# Mutating a minibinder against YbgC

Our target was the bacterial acyl-CoA thioester hydrolase YbgC.

Target sequence: MNAKRATACDTERGAYRFFTPVTLRYGDTDRQGHVNNAVYCTLYESGRVDFLFTGEGESLAGGDTAFVIAAISLDYLQELNFPGTVEVASKIFSLGKSSFEVGQAIFIGETCFSSARSVIVVIDEQSKKPSPMQPQFRKHLESL

Starting binder: SSIYDFIEELFPFILKFLDEKYGGGASFFIQFIIVDDNTVRVIIEVNGGEEYQFYAELEDDDQ

Folding the sequences together gives this model.
């Protein structure tokens, strides 16, 4: 391995099993037609929502819980351009008591445009403090 | 508003700053360390080299 930090997560499509299609919006672009870098994190969020919530918008971690990024490593590998549909790939690296690590990447076909690795904390909305993950939710994350 | 909500609001401004300064092809590490109910320490590392650290405060009128 070279001394340079490797990409935040795998950049080969075959390293992932969970994919979320997200259609790029015109409003995501700058005046030159490039997708703004801040939008990549919105795309990553869409990928996480796909496995964190039910189709009715209920948190799979339980009732009044939310998810917050505590840390993120990001690589902007290639520019995204409107129009198009990307696939946000997601996988779980590790589980803590109230947190988990997510690895993600953005693909069009076999081409990787970005990779990310995030620490996500589960927050109890009422107390505004970290909430231990319930066994059923932990099992759900392990299945990804 | 909580410190966690503040972190979520702060994140887009950090990304905009980094995009303006470094553009495409860069790699970032961004970490939020909660100091207290109103203060977060932000650590940013670019391409494994340049590092920024600062404190961001949730102000009373940001509720």
């Amino acid at each position: 391995m070279n001394a340079k930090r490797a990409t935040a997560c795998d950049t080969e499509r075959g390293a992932y099993r969970f994919f979320t299609p997200v259609t790029l919006r015109y409003g995501d672009t700058d005046r030159q037609g490039h997708v703004n870098n801040a939008v990549y994190c919105t795309l990553y969020e869409s990928g996480r929502v796909d496995f964190l919530f039910t189709g009715e918008g209920e948190s799979l971690a339980g009732g009044d819980t939310a998810f917050v990024i505590a840390a993120i490593s990001l690589d902007y590998l290639q520019e995204l351009n409107f129009p198009g549909t990307v696939e946000v790939a997601s996988k779980i690296f590790s589980l803590g008591k109230s947190s988990f690590e997510v690895g993600q990447a953005i693909f069009i076909g076999e081409t990787c445009f970005s990779s990310a690795r995030s620490v996500i904390v589960v927050i109890d909305e009422q107390s505004k403090k970290p909430s231990p993950m319930q066994p059923q939710f932990r099992k759900h994350l392990e299945s990804l | 508003s909580s410190i966690y909500d503040f972190i979520e609001e702060l994140f887009p401004f950090i990304l905009k700053f980094l995009d303006e300064k470094y553009g495409g092809g860069a790699s970032f590490f961004i970490q939020f360390i909660i100091v207290d109910d109103n203060t977060v320490r932000v650590i940013i590392e670019v391409n494994g080299g340049e590092e920024y650290q600062f404190y961001a405060e949730l102000e009373d009128d940001d509720q």

All the structures and binding outcomes here came from computation, and none was measured.

## Round 1: Phe32 to Leu

We began with Phe32 to Leu, in the binder's first strand, and predicted binding was about the same. This residue's backbone hydrogen bond moved from target Ala70 to Ile72 as the binder shifted, and the strand lost its bonds to target Asp75 and Tyr76. New packing by binder Phe11 and Leu15 may have compensated. We kept the starting design.

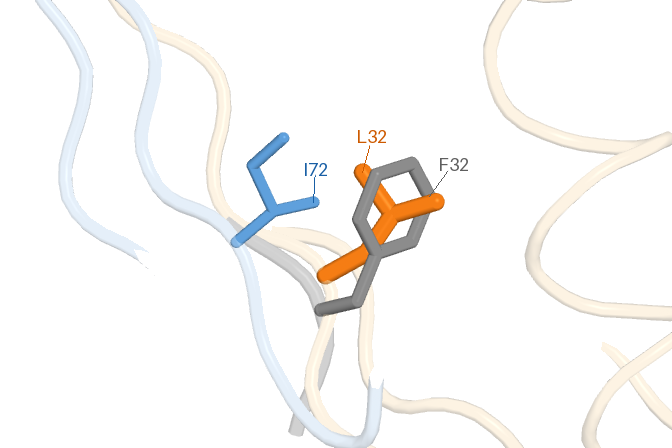
Phe32 to Leu beside target Ile72, with the old binder laid onto the new pose, the old side chain gray, the new one orange and the target blue. In every panel, a dashed line is a polar contact in that particular model; the text goes by what most predictions agree on, which may be fewer bonds.

## Round 2: Phe28 to Leu

Phe28 to Leu, on the same strand, left predicted affinity essentially unchanged and was not adopted. Leucine preserved the backbone bond to target Leu74 and the contact with Tyr76, and also leaned against Leu74. An aromatic ring seemed dispensable here.

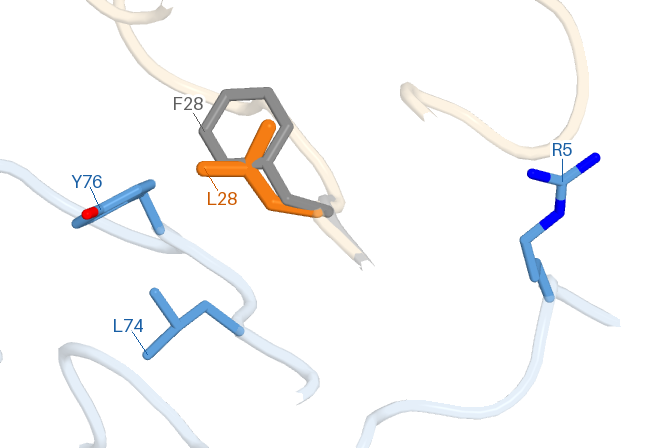
Phe28 to Leu, with target Arg5, Leu74 and Tyr76.

## Round 3: Phe11 to Gly

In the binder's helix, Phe11 to Gly was predicted to destabilize the complex severely, and was dropped. The ring had rested against target Cys41 and Ile72, and without it the binder could not be placed reliably. Glycine, having no side chain, presumably left that hydrophobic patch uncovered.

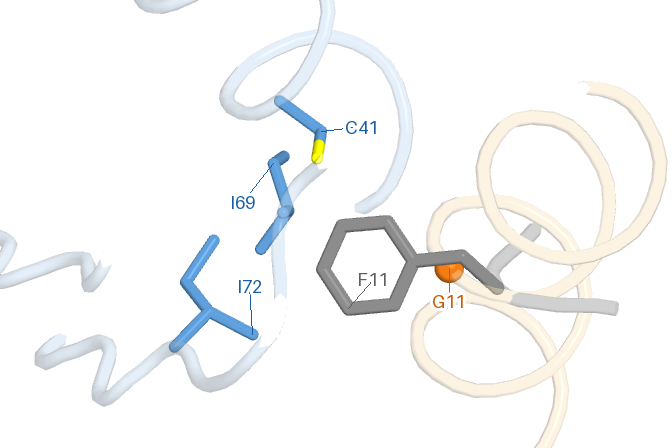
Phe11 to Gly, with target Cys41, Ile69 and Ile72.

## Round 4: Ser2 to Tyr, Phe29 to Tyr, Phe32 to Lys

With Ser2 to Tyr, Phe29 to Tyr and Phe32 to Lys, the design was expected to be a much weaker binder. Originally, Ser2 near the binder's tip had touched target Lys128, while strand residues Phe29 and Phe32 met target Ser73 and Ala70. The variant had no dependable pose, and no single mutation could be blamed. All were discarded.

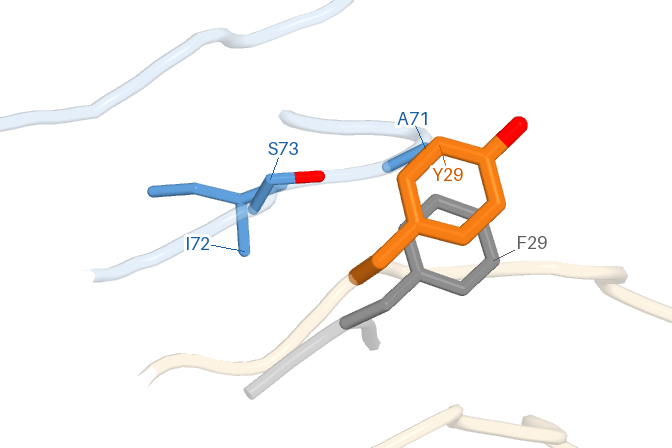
Phe29 to Tyr, laid onto the earlier design's pose, with target Ala71, Ile72 and Ser73.

## Round 5: Phe11 to Gln, Phe29 to Ile, Gln31 to Val

Next came Phe11 to Gln, Phe29 to Ile and Gln31 to Val, and predicted affinity was far lower. The binder's placement became uncertain. Polar glutamine plausibly suited target Cys41 and Ile72 poorly, but the strand mutations, at positions that had faced target Ser73 and Ala71, could also have contributed. None was kept.

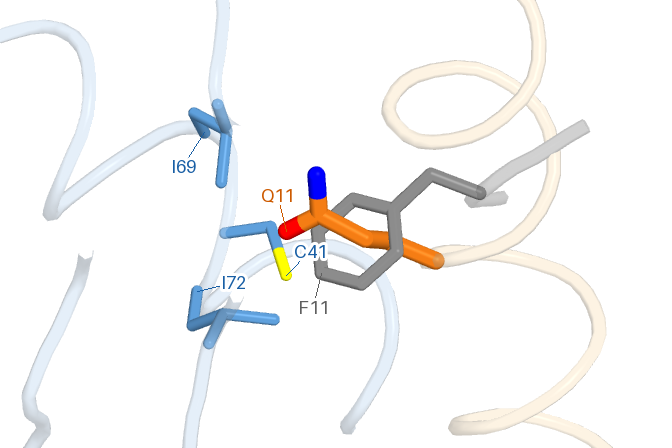
Phe11 to Gln, with target Cys41, Ile69 and Ile72.

## Round 6: Tyr4 to Ile

Tyr4 to Ile, early in the helix, made predicted binding much weaker and was set aside. Tyrosine had lain against target Val68 and Ile123, whereas isoleucine gave no convincing arrangement. Hydrophobicity alone was apparently insufficient, and the ring's reach may have mattered.

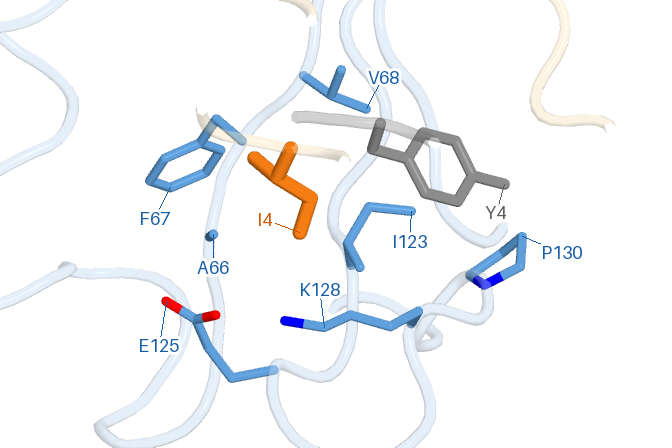
Tyr4 to Ile, with target residues including Val68, Ile123 and Pro130.

## Round 7: Gln53 to Glu

Gln53 to Glu, in the binder's third strand, was about level by the score. Neither residue made lasting contact with the target, which probably explained why the added charge mattered so little. Glutamine stayed.

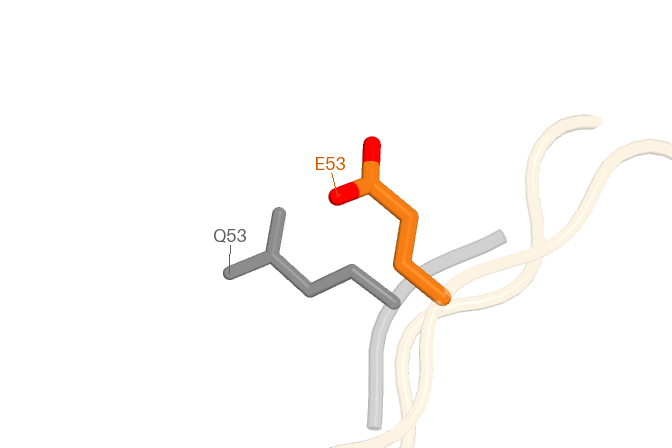
Gln53 to Glu, with no target residue near enough to draw.

## Round 8: Leu15 to Arg, Gly24 to Ser, Phe29 to Ile

The combination of Leu15 to Arg, Gly24 to Ser and Phe29 to Ile was far inferior by the score. No trustworthy pose emerged. Helix residue Leu15 had nestled against target Ala38 and Cys41, a nonpolar spot that would likely disfavor arginine, although the loop and strand mutations clouded that inference. The starting sequence remained the best design so far.

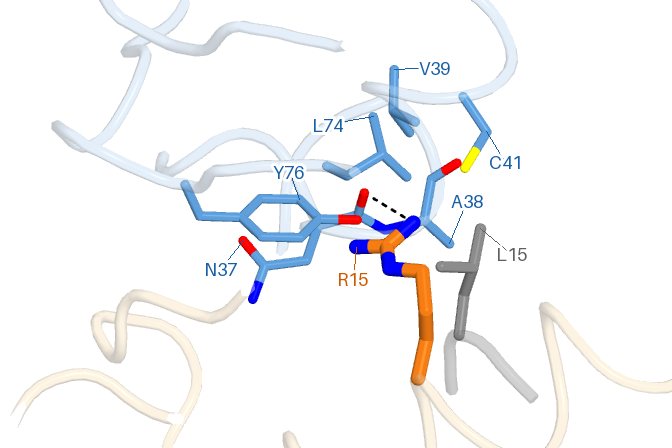
Leu15 to Arg, with target residues including Ala38, Cys41 and Tyr76.

## Round 9: Gly23 to Asn

Predicted affinity hardly moved with Gly23 to Asn, in the loop between helix and strand, so it was not retained. A faint contact with target Asn37 disappeared, as did binder Gly25's backbone bond to target Tyr76. Perhaps in compensation, binder Tyr4 reached target Pro130, and binder Asp5 formed a salt bridge with target Lys128.

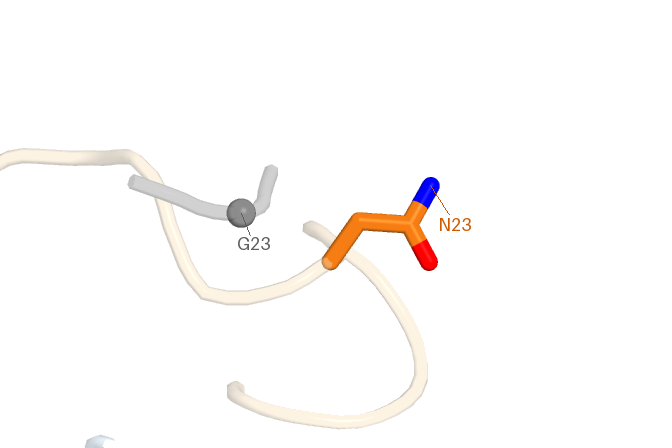
Gly23 to Asn, with no target residue within drawing range.

## Round 10: Gly24 to Met

One position along, Gly24 to Met was predicted to stabilize the complex greatly. Glycine had only grazed target Tyr76, but methionine lay along Tyr76, Leu77, Gln78 and Glu79. Its long, flexible side chain probably buried surface that had gone unused. Elsewhere, binder Tyr4 picked up target Pro130, while binder Asp5 came near the similarly charged target Glu125. This became the best design so far.

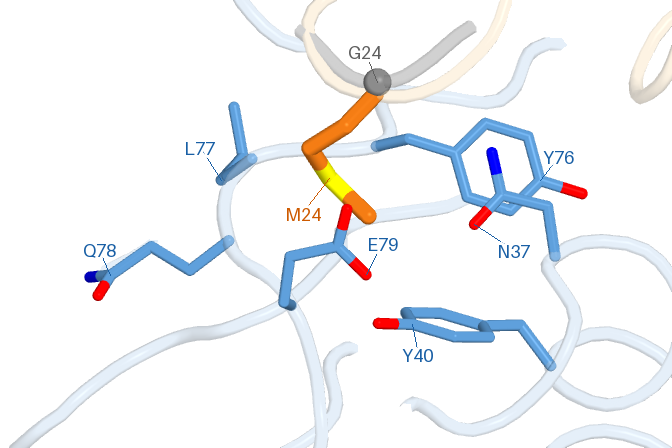
Gly24 to Met, with target residues including Tyr76, Leu77, Gln78 and Glu79.

## Round 11: Leu15 to Ile, Asp19 to Ala, Phe28 to Leu

Adding Leu15 to Ile, Asp19 to Ala and Phe28 to Leu made predicted binding stronger. Ile15 maintained the contacts with target Ala38 and Cys41. Ala19, also in the helix, gave up a hydrogen bond to target Asn37 but fitted against Asn37, Ala38 and Tyr76. Leu28 again added packing with target Leu74, and binder Glu8 no longer sat near target Glu45, another negative charge.

Since Phe28 to Leu alone had been neutral earlier, the helix mutations may have mattered, but neither was isolated. All three were carried forward with Met24.

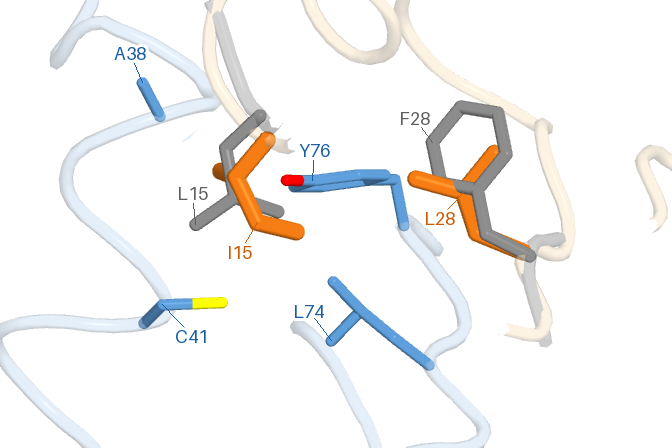
Phe28 to Leu and Leu15 to Ile, with target Ala38, Cys41, Leu74 and Tyr76.

## Round 12: Met24 to Val, Leu28 to Arg, Asp37 to Arg

After Met24 to Val, Leu28 to Arg and Asp37 to Arg, predicted affinity was much lower, and the set was rejected. Valine lost touch with target Tyr76. Arg28 held its backbone bond to target Leu74 but stopped packing against it. Binder loop position 37 had no persistent target contact in either form. Lost hydrophobic packing was a plausible cause, though we could not apportion it.

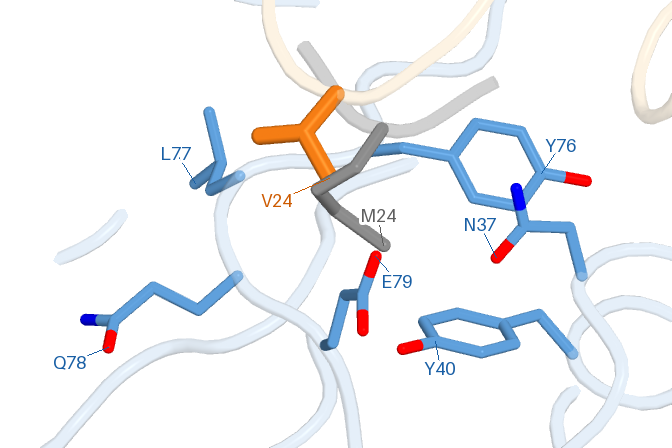
Met24 to Val, with target residues including Tyr76, Leu77, Gln78 and Glu79.

## Round 13: Phe11 to Leu

Phe11 to Leu was expected to give a comparable binder. Phenylalanine by now touched target Cys41, Ile69 and Ile72, and leucine retained only Ile69. Binder Lys16 also replaced Ile15 against target Ala38. Considering the glycine result, a sizeable hydrophobic side chain seemed more important than the ring itself. Phe11 stayed.

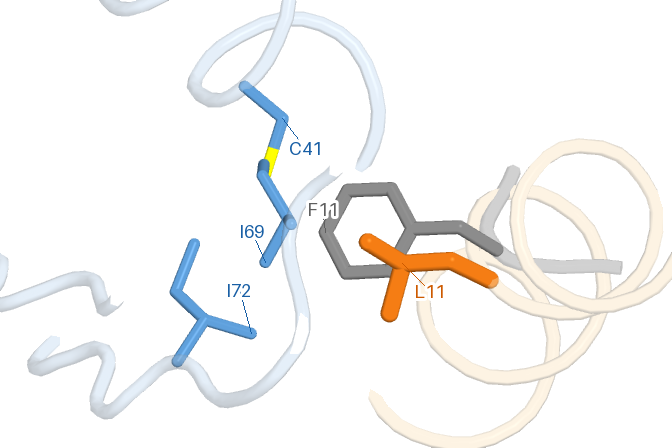
Phe11 to Leu, with target Cys41, Ile69 and Ile72.

## Round 14: Glu8 to Ser

The helix mutation Glu8 to Ser made no real difference to predicted binding and was not adopted. Glutamate had merely brushed target Phe67 and Val68, and serine brushed only Val68, suggesting a peripheral position.

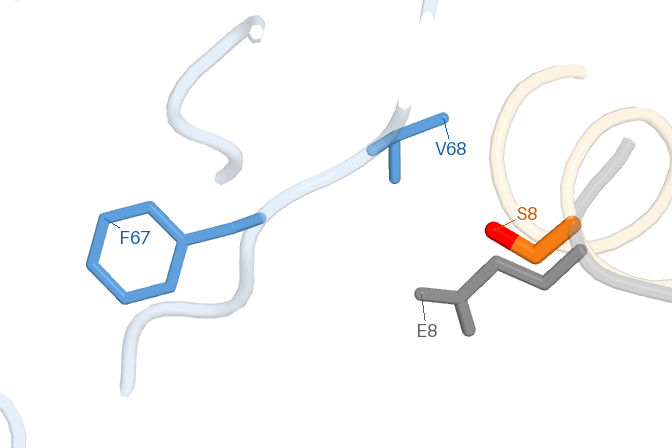
Glu8 to Ser, with target Phe67 and Val68.

## Round 15: Ile30 to Phe

Back on the first strand, Ile30 to Phe was inferior by the score. Both residues made the backbone bond and side-chain contact with target Ile72. However, binder Ile15 lost target Ala38, and binder Leu28 lost its packing with target Leu74. The bulkier ring may have nudged its neighbors away, and we kept isoleucine.

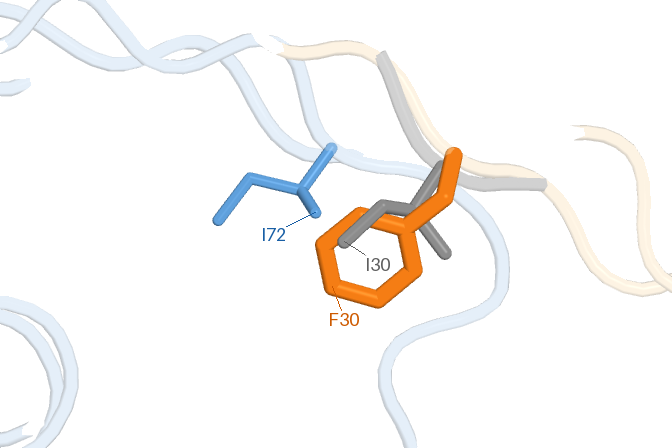
Ile30 to Phe, beside target Ile72.

## Round 16: Met24 to Leu

With Met24 to Leu, the design was expected to be a weaker binder. Leucine still met target Tyr76, Gln78 and Glu79 but missed Leu77. A shorter, branched side chain probably followed this stretch less closely, so methionine remained.

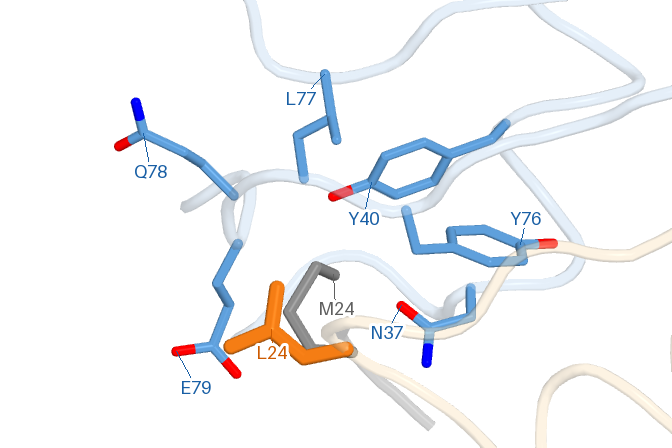
Met24 to Leu, with target residues including Tyr76, Leu77, Gln78 and Glu79.

## Round 17: Gly23 to Ala

Gly23 to Ala was predicted to destabilize the complex and was not kept. Glycine had skimmed target Asn37 and Tyr76, and alanine skimmed only Asn37, a difference that explained little. Perhaps the loop needed a backbone conformation that glycine and asparagine adopt more readily than alanine.

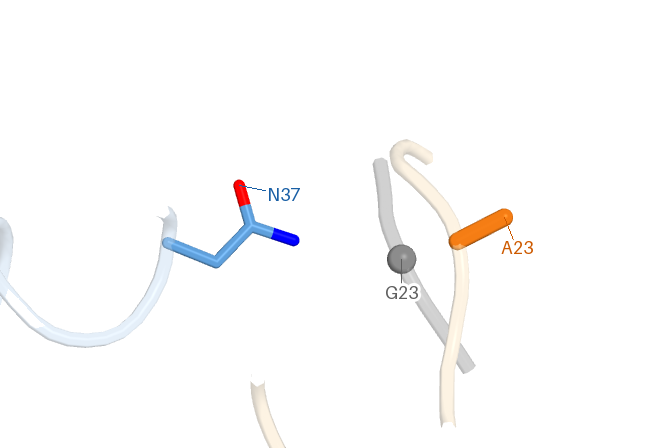
Gly23 to Ala, beside target Asn37.

## The resulting design

The best design overall came from round 11, carrying Leu15 to Ile, Asp19 to Ala, Gly24 to Met and Phe28 to Leu. Its predicted affinity was far higher than the starting binder's, and its interface was modelled with confidence.

Final binder: SSIYDFIEELFPFIIKFLAEKYGMGASLFIQFIIVDDNTVRVIIEVNGGEEYQFYAELEDDDQ

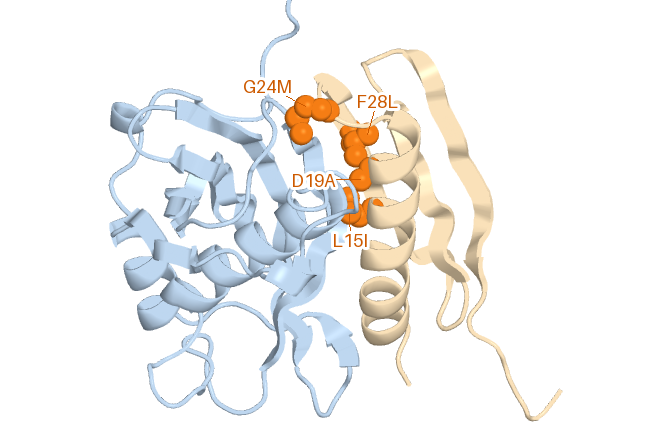
The whole final complex, with the target pale blue, the binder pale orange and the side chains that differ from the start as orange spheres.

## What YbgC wanted from a binder

The predictions favored a binder strand, residues 25 to 32, paired through its backbone with target Ala70, Ile72, Leu74 and Tyr76. Leucine or phenylalanine suited binder position 28, and isoleucine was preferred at 30. In the preceding loop, long, unbranched Met24 gave the clearest gain, spanning target Tyr76 to Glu79.

On the binder's helix, they favored tyrosine at 4 against target Val68, Ile123 and Pro130, a substantial hydrophobic residue at 11, and an aliphatic one at 15 against target Ala38 and Cys41. Small Ala19 fitted too, though it was tested only in combination.

The predictions argued against removing the side chain at binder position 11, and against isoleucine at 4, alanine at 23, leucine at 24 or phenylalanine at 30. Glutamine at 11 and positive charges at 15, 28 or 32 also looked risky, but each appeared only alongside other mutations.